# Designing a minibinder for a small-conductance mechanosensitive channel

A loop tyrosine is the landmark of this site on the small-conductance mechanosensitive channel from Paracoccaceae. Near it lie a helix leucine and a strand bearing valine and leucine. All structures and binding effects here are model predictions, not experimental findings.

Target sequence: MPNSEIWNQVITNYSVYDTRRAEWTFGVGYGSNLAEAERVIRDTILSDERSKTEPEPFIQVNNLGESSVDFLVRVWVSSADHFQYQADMKRKVKEALDANGIEIPFPARTLYQVGPE

Starting binder, 90 residues in three helices: SEAKELLKLIAALLDLIHKVRTDPKYAPKLSDSAVDKIRKALRKVIERYRAFKGTKEDDEERSKAAEEVREAIEEFESLLKAFMKEVDQQ

Co-folded model of the target and the binder:
Amino acid sequence: MPNSEIWNQVITNYSVYDTRRAEWTFGVGYGSNLAEAERVIRDTILSDERSKTEPEPFIQVNNLGESSVDFLVRVWVSSADHFQYQADMKRKVKEALDANGIEIPFPARTLYQVGPE
Amino acid sequence: SEAKELLKLIAALLDLIHKVRTDPKYAPKLSDSAVDKIRKALRKVIERYRAFKGTKEDDEERSKAAEEVREAIEEFESLLKAFMKEVDQQ
Repeated sequence: MPNSEIWNQVITNYSVYDTRRAEWTFGVGYGSNLAEAERVIRDTILSDERSKTEPEPFIQVNNLGESSVDFLVRVWVSSADHFQYQADMKRKVKEALDANGIEIPFPARTLYQVGPE
Repeated sequence: SEAKELLKLIAALLDLIHKVRTDPKYAPKLSDSAVDKIRKALRKVIERYRAFKGTKEDDEERSKAAEEVREAIEEFESLLKAFMKEVDQQ
């Protein structure tokens, strides 16, 4: 059997690697309330028990797309939850943004162009 | 980083636009012409930022591209301030 120091190192390393980072990009319209969009994303994440709070969720505007402001979101979860959490949370965040009136850009539109052409 | 700094400035402008569009003092005064001017100025900011992001970090042109973003931001701020001042005088 390994000595206690080696075993403790193995346990510590395994514990560190028992989590995985979930990551998404969420686009919102350029006319959106960005502070409220960030709040909605954060509240949705923190309402899910699988979301780790250490490290803290990362939520920031990270890019300006052709028709969207793109938030980069990173959250740590257990490795066992990672797959289902990514699928679930993508939907939950999109639905929460919709429910709070945050504009979601439509594909194939010019900047700020909405309605019939 | 300069990219993050510029993003913060642009996000603040987007927040300001949102406040103007939803404020009962300013929102009813946004004519189609004022909206078009705001859209054009914002498009210029976004296009210049995307061009800046397309430069490599060690590119000599990156500093010039960043300055062009800042110029577009200042033009946009001036446009919004002029609109708000015009409304405040009514």

In helix 1 of the binder, L7 and I10 lie against the target strand around L64, L14 meets target Y30 and L34, and D15 and H18 hydrogen-bond to target backbone. From helix 2, R39 and L42 touch target Y112, I46 touches Y30, and Y49 and R50 engage L64. Each candidate mutates the best binder so far, called the template. Mutations come in pairs, so neither can be judged alone.

1. Would you expect L14F with R50N to destabilise the complex? Yes, it is likely destabilised severely. No reliable pose emerges. In the template, L14 nestles against target Y30 and L34, while R50 hydrogen-bonds to the backbone of target L64. Phenylalanine may be too bulky for the first role, or asparagine too short for the second.

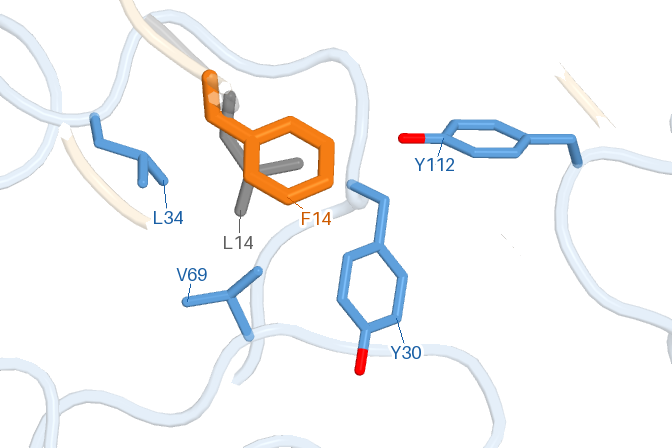
L14F overlaid on the template's pose near target Y30 and L34, with the old side chain gray, the new one orange and target residues blue. Only one of the repeated predictions is pictured each time, with dashes for its possible hydrogen bonds; the discussion ignores those that don't recur across predictions.

2. Would ordering D15I with I46F give you a better binder? No, the prediction is a far worse one, with no dependable placement. Isoleucine cannot make the side-chain hydrogen bond that D15 offers the backbone of target L34, and phenylalanine may crowd target Y30, where I46 rests.

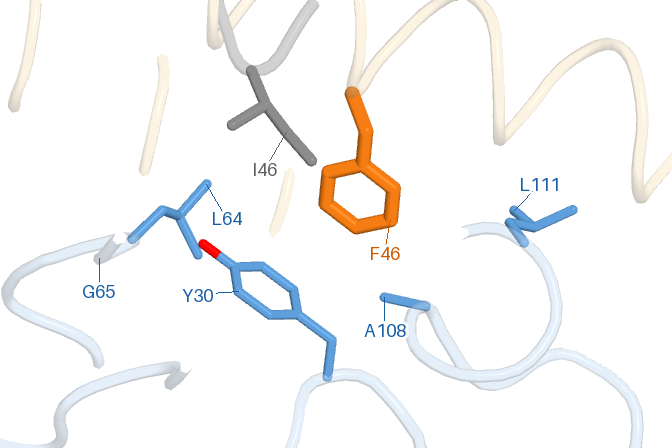
I46F near target Y30, L64 and G65.

3. Does H18Y with I46V sacrifice binding strength? No, predicted strength improves. The pose shifts, and position 18 trades a hydrogen bond to the backbone of target G31 for packing on S32, while still touching N33. The smaller V46 keeps contact with target Y30. A broader ring may suit this loop. This candidate becomes the template.

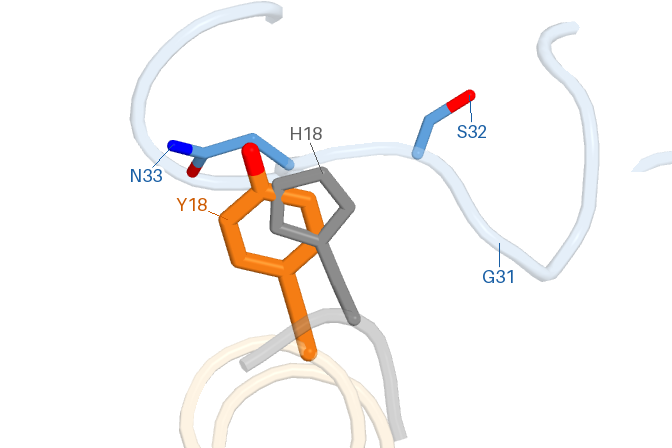
H18Y beside target G31, S32 and N33.

4. Does Y18F with Y49K compromise binding relative to the template? Yes, badly, according to the model, which cannot place the binder confidently. Y18, lying on target S32 and N33, loses only its hydroxyl. Y49 gives up the ring that covers target L64, and a charged lysine is plausibly a poor substitute.

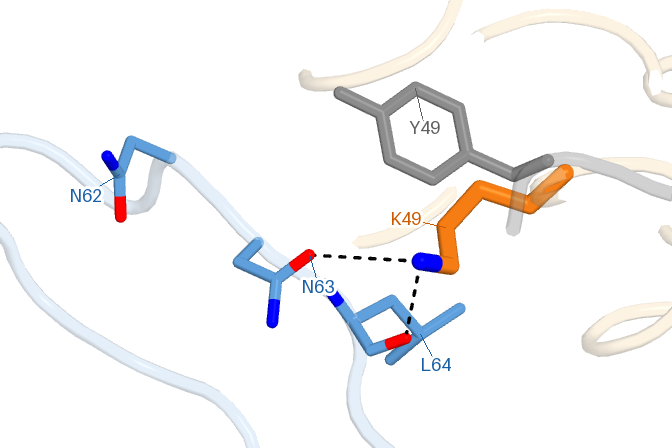
Y49K near target N62, N63 and L64.

5. Is complex formation favoured or disfavoured by L7A with R43K? It is predicted to be strongly disfavoured, and the pose becomes uncertain. L7 spans target V61, N62 and L64, which alanine is probably too small to do. R43 has no lasting target contact, making position 7 the likelier cause.

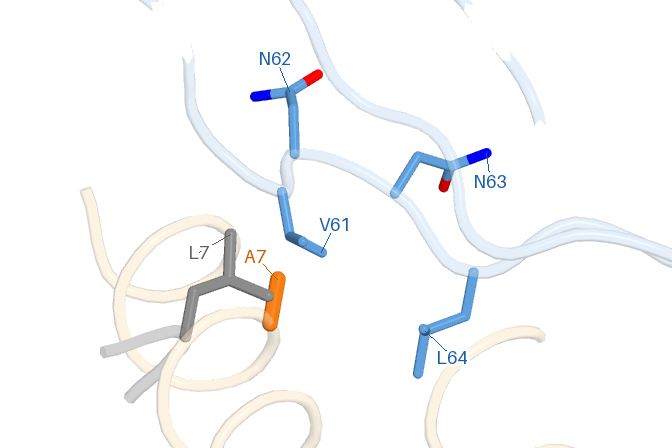
L7A beside the target strand from V61 to L64.

6. Would you expect L7M with R43D to destabilise the complex? Yes, it is likely destabilised. Methionine keeps leucine's contacts and adds target N63, binder L14 reaches target V69, and D43 stays off the target. But in the shifted pose, binder R21 loses a hydrogen bond to the backbone of target G31, and binder R50 leaves target G65. These losses may outweigh the gains.

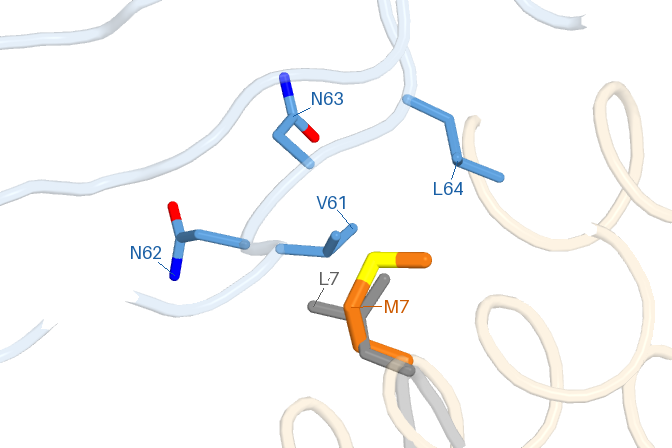
L7M beside target V61, N62, N63 and L64.

7. Would ordering L7F with R50I give you a better binder? No, it is expected to be much worse, and no convincing pose is found. A rigid ring may fit poorly where L7 meets the target strand, and isoleucine cannot replace R50's hydrogen bond to the backbone of target L64.

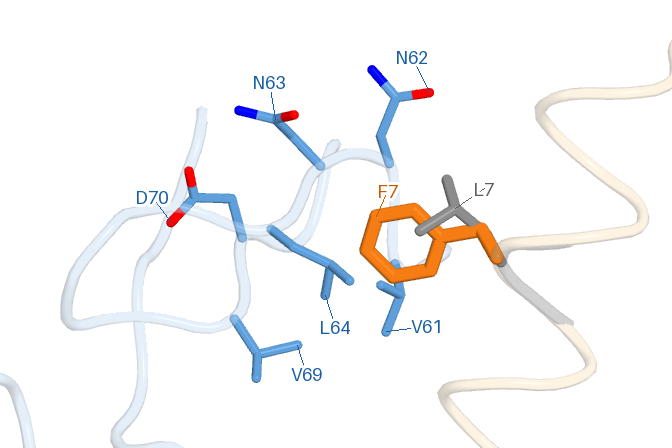
L7F overlaid on the template's pose near target V61, L64 and V69.

8. Does K8R with A11V sacrifice binding strength? No, predicted strength improves greatly. A11 only grazes target L34, whereas V11 packs against target V61, plausibly filling a hydrophobic gap. Position 8 makes no lasting contact before or after, though a contribution from it cannot be excluded. Both mutations enter the template.

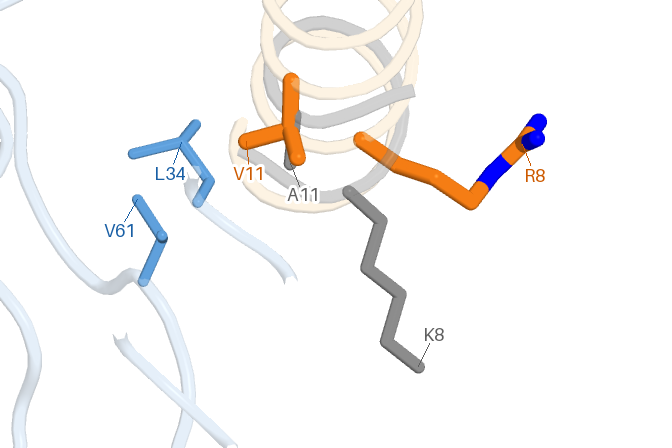
A11V and K8R, with target L34 and V61.

9. Does R21A with R43P compromise binding? Yes, in the model it does. R21's hydrogen bond to the backbone of target G31 disappears, and A21 touches target F106 in a shifted pose. Position 43 loses a faint contact with target Q113, and proline may also distort helix 2.

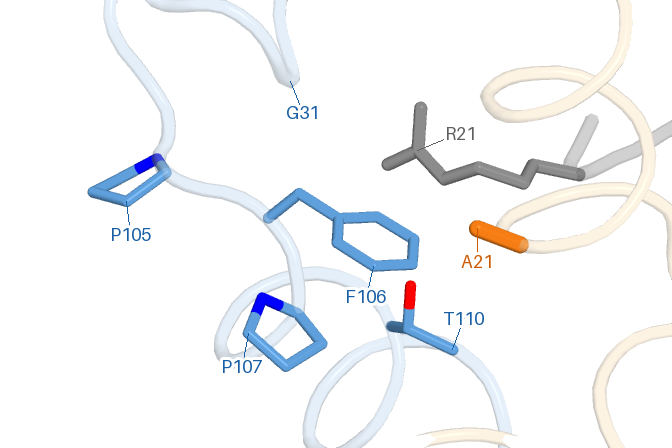
R21A near target G31 and F106.

10. Is complex formation favoured or disfavoured by I17R with A82G? It is predicted to be favoured. I17 has no stable target contact, but the longer, polar R17 hydrogen-bonds to the backbone of target Y30. The pose shifts and binder R21 releases target G31, so that bond appears dispensable here. Position 82, in helix 3, remains off the interface. This is the new template.

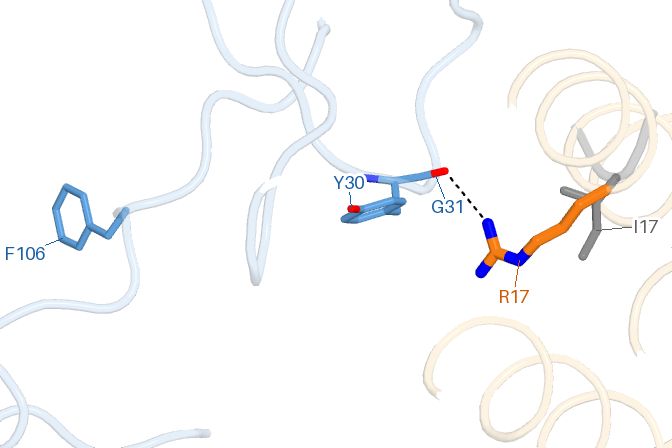
I17R near target Y30, G31 and F106.

11. Would you expect R17E with Y18L to destabilise the complex? Yes, stability likely falls. Glutamate cannot donate a hydrogen bond as arginine does, and the link to target Y30's backbone goes. L18 retains target N33 but loses S32. Binder L42, which in the template packs on Y30, also lets go. Binder R21 regains target G31, apparently without making up the difference.

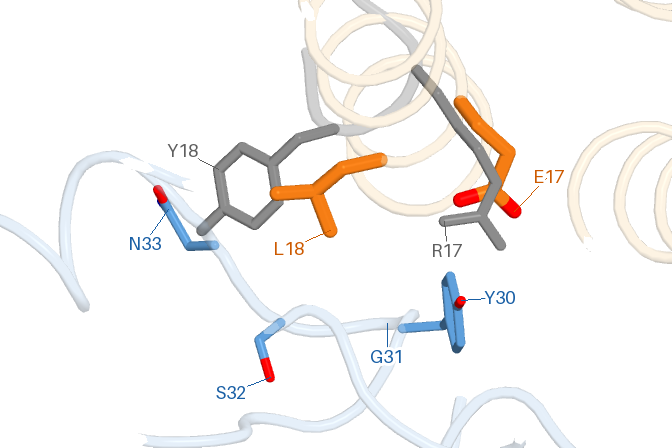
Y18L and R17E beside the target loop from Y30 to N33.

12. Would ordering L7R with Y49R give you a better binder? No, a far worse one is predicted. R7 hydrogen-bonds to target Q60 but abandons leucine's packing along the strand. R49 still touches target L64 and bonds to the backbone of N62, and binder Y18 gains target G31. However, binder R50 loses its hold on target L64 and G65. The new hydrogen bonds seem a poor exchange.

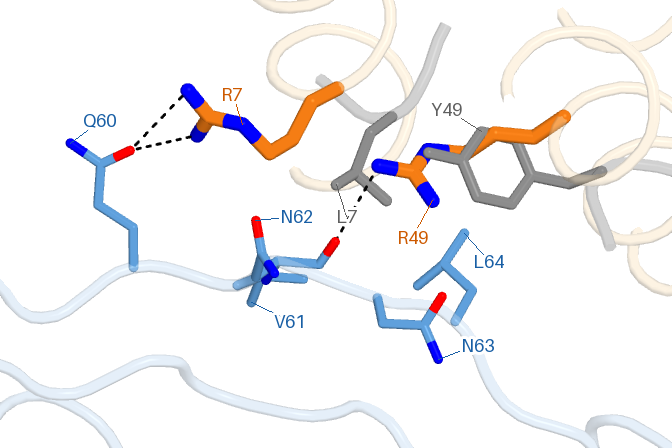
L7R and Y49R along the target strand from Q60 to L64.

13. Does V11M with Y18P sacrifice binding strength? Yes, computed strength drops sharply. M11 keeps target V61 and adds L34, while P18 keeps target N33 but loses S32. These modest changes hardly explain so large a drop. Proline may disrupt helix 1, or methionine may crowd the interface.

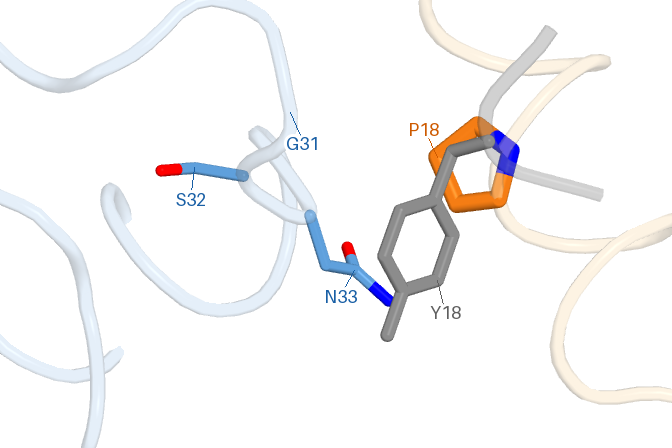
Y18P beside target G31, S32 and N33.

14. Does T55A with E77A compromise binding? No, predicted binding roughly matches the template's. Neither the binder's loop position 55 nor position 77 in helix 3 engages the target before or after, which probably explains the tolerance. The template stays unchanged.

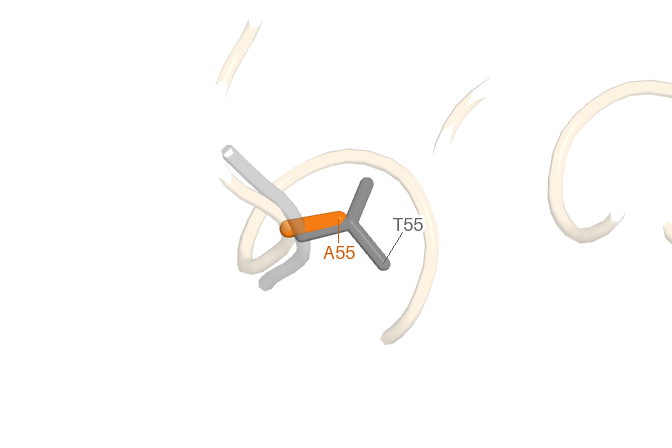
T55A, with no target residue close enough to draw.

15. Is complex formation favoured or disfavoured by L7I with L14A? The model strongly disfavours it. I7 touches target V61 and N62 but misses L64, and A14 leaves target Y30 and only brushes L34. Binder R17 loses its bond to target Y30, and binder R50 its packing on target L64. Thinning the hydrophobic centre seems to loosen its surroundings.

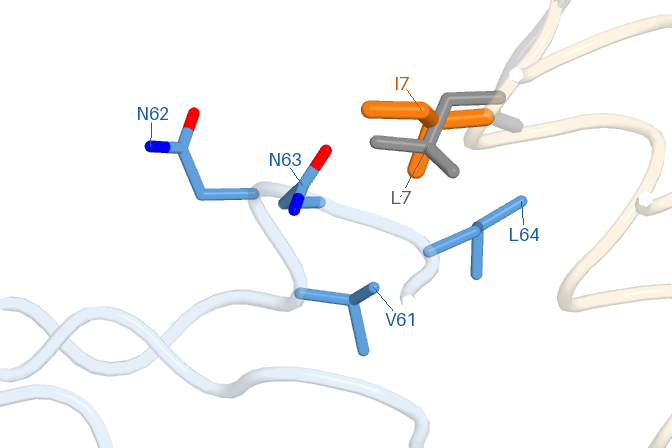
L7I beside target V61, N62 and L64.

16. Would you expect D15W with Y49V to destabilise the complex? Yes, it is likely much less stable, and no trustworthy pose results. D15 now only skims target L34, but tryptophan may be too large there. Valine probably lacks the reach that lets Y49 cover target L64.

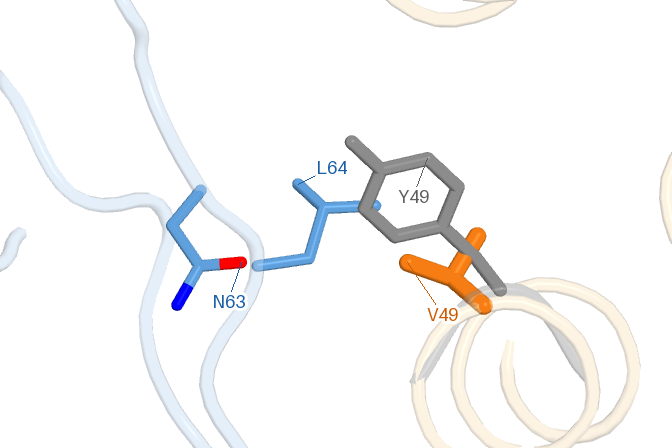
Y49V overlaid on the template's pose near target N63 and L64.

17. Would ordering V45A with K85R give you a better binder? No, the prediction is a roughly equivalent one. Position 45 in helix 2 and position 85 in helix 3 make no lasting target contact in either form, so the template is kept.

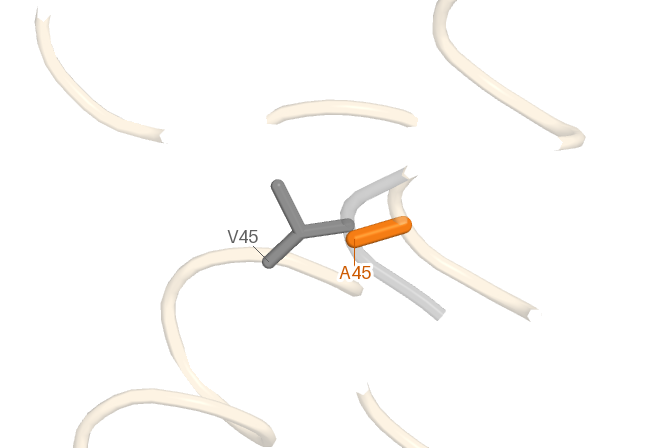
V45A, with no target residue close enough to draw.

The best design is candidate 10, carrying K8R, A11V, I17R, H18Y, I46V and A82G. It is predicted to bind far better than the starting binder, with a confidently modelled interface.

Final sequence: SEAKELLRLIVALLDLRYKVRTDPKYAPKLSDSAVDKIRKALRKVVERYRAFKGTKEDDEERSKAAEEVREAIEEFESLLKGFMKEVDQQ

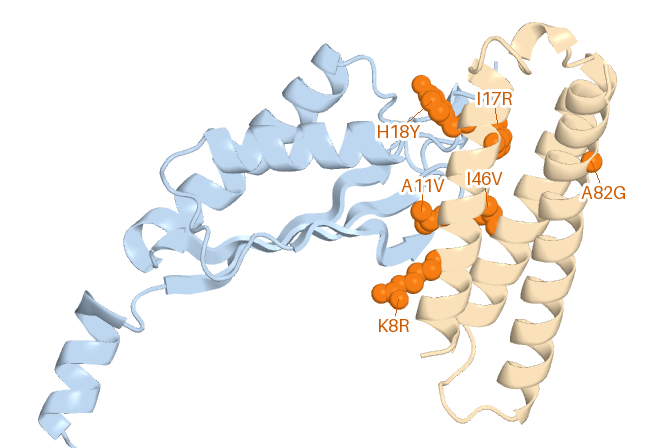
The final complex, with the target pale blue, the binder pale orange and side chains that differ from the start as orange spheres.

The predictions favour medium-sized hydrophobic side chains at the centre of the interface. Binder L7, I10 and V11 cover the target strand around V61 and L64, L14 meets target Y30 and L34, and L42 and V46 flank Y30. Around that centre, they favour tyrosine at binder position 18 against target S32 and N33, and at 49 against target L64. Arginines at binder positions 17 and 50 supply hydrogen bonds to the backbones of target Y30 and L64.

With the caution that every mutation has a partner, the predictions argue against replacing binder L7, Y49 or R50, making L14 much larger or smaller, putting large hydrophobic residues at 15, or placing proline in the contacting helices. Gaining a contact is not enough when established packing is lost.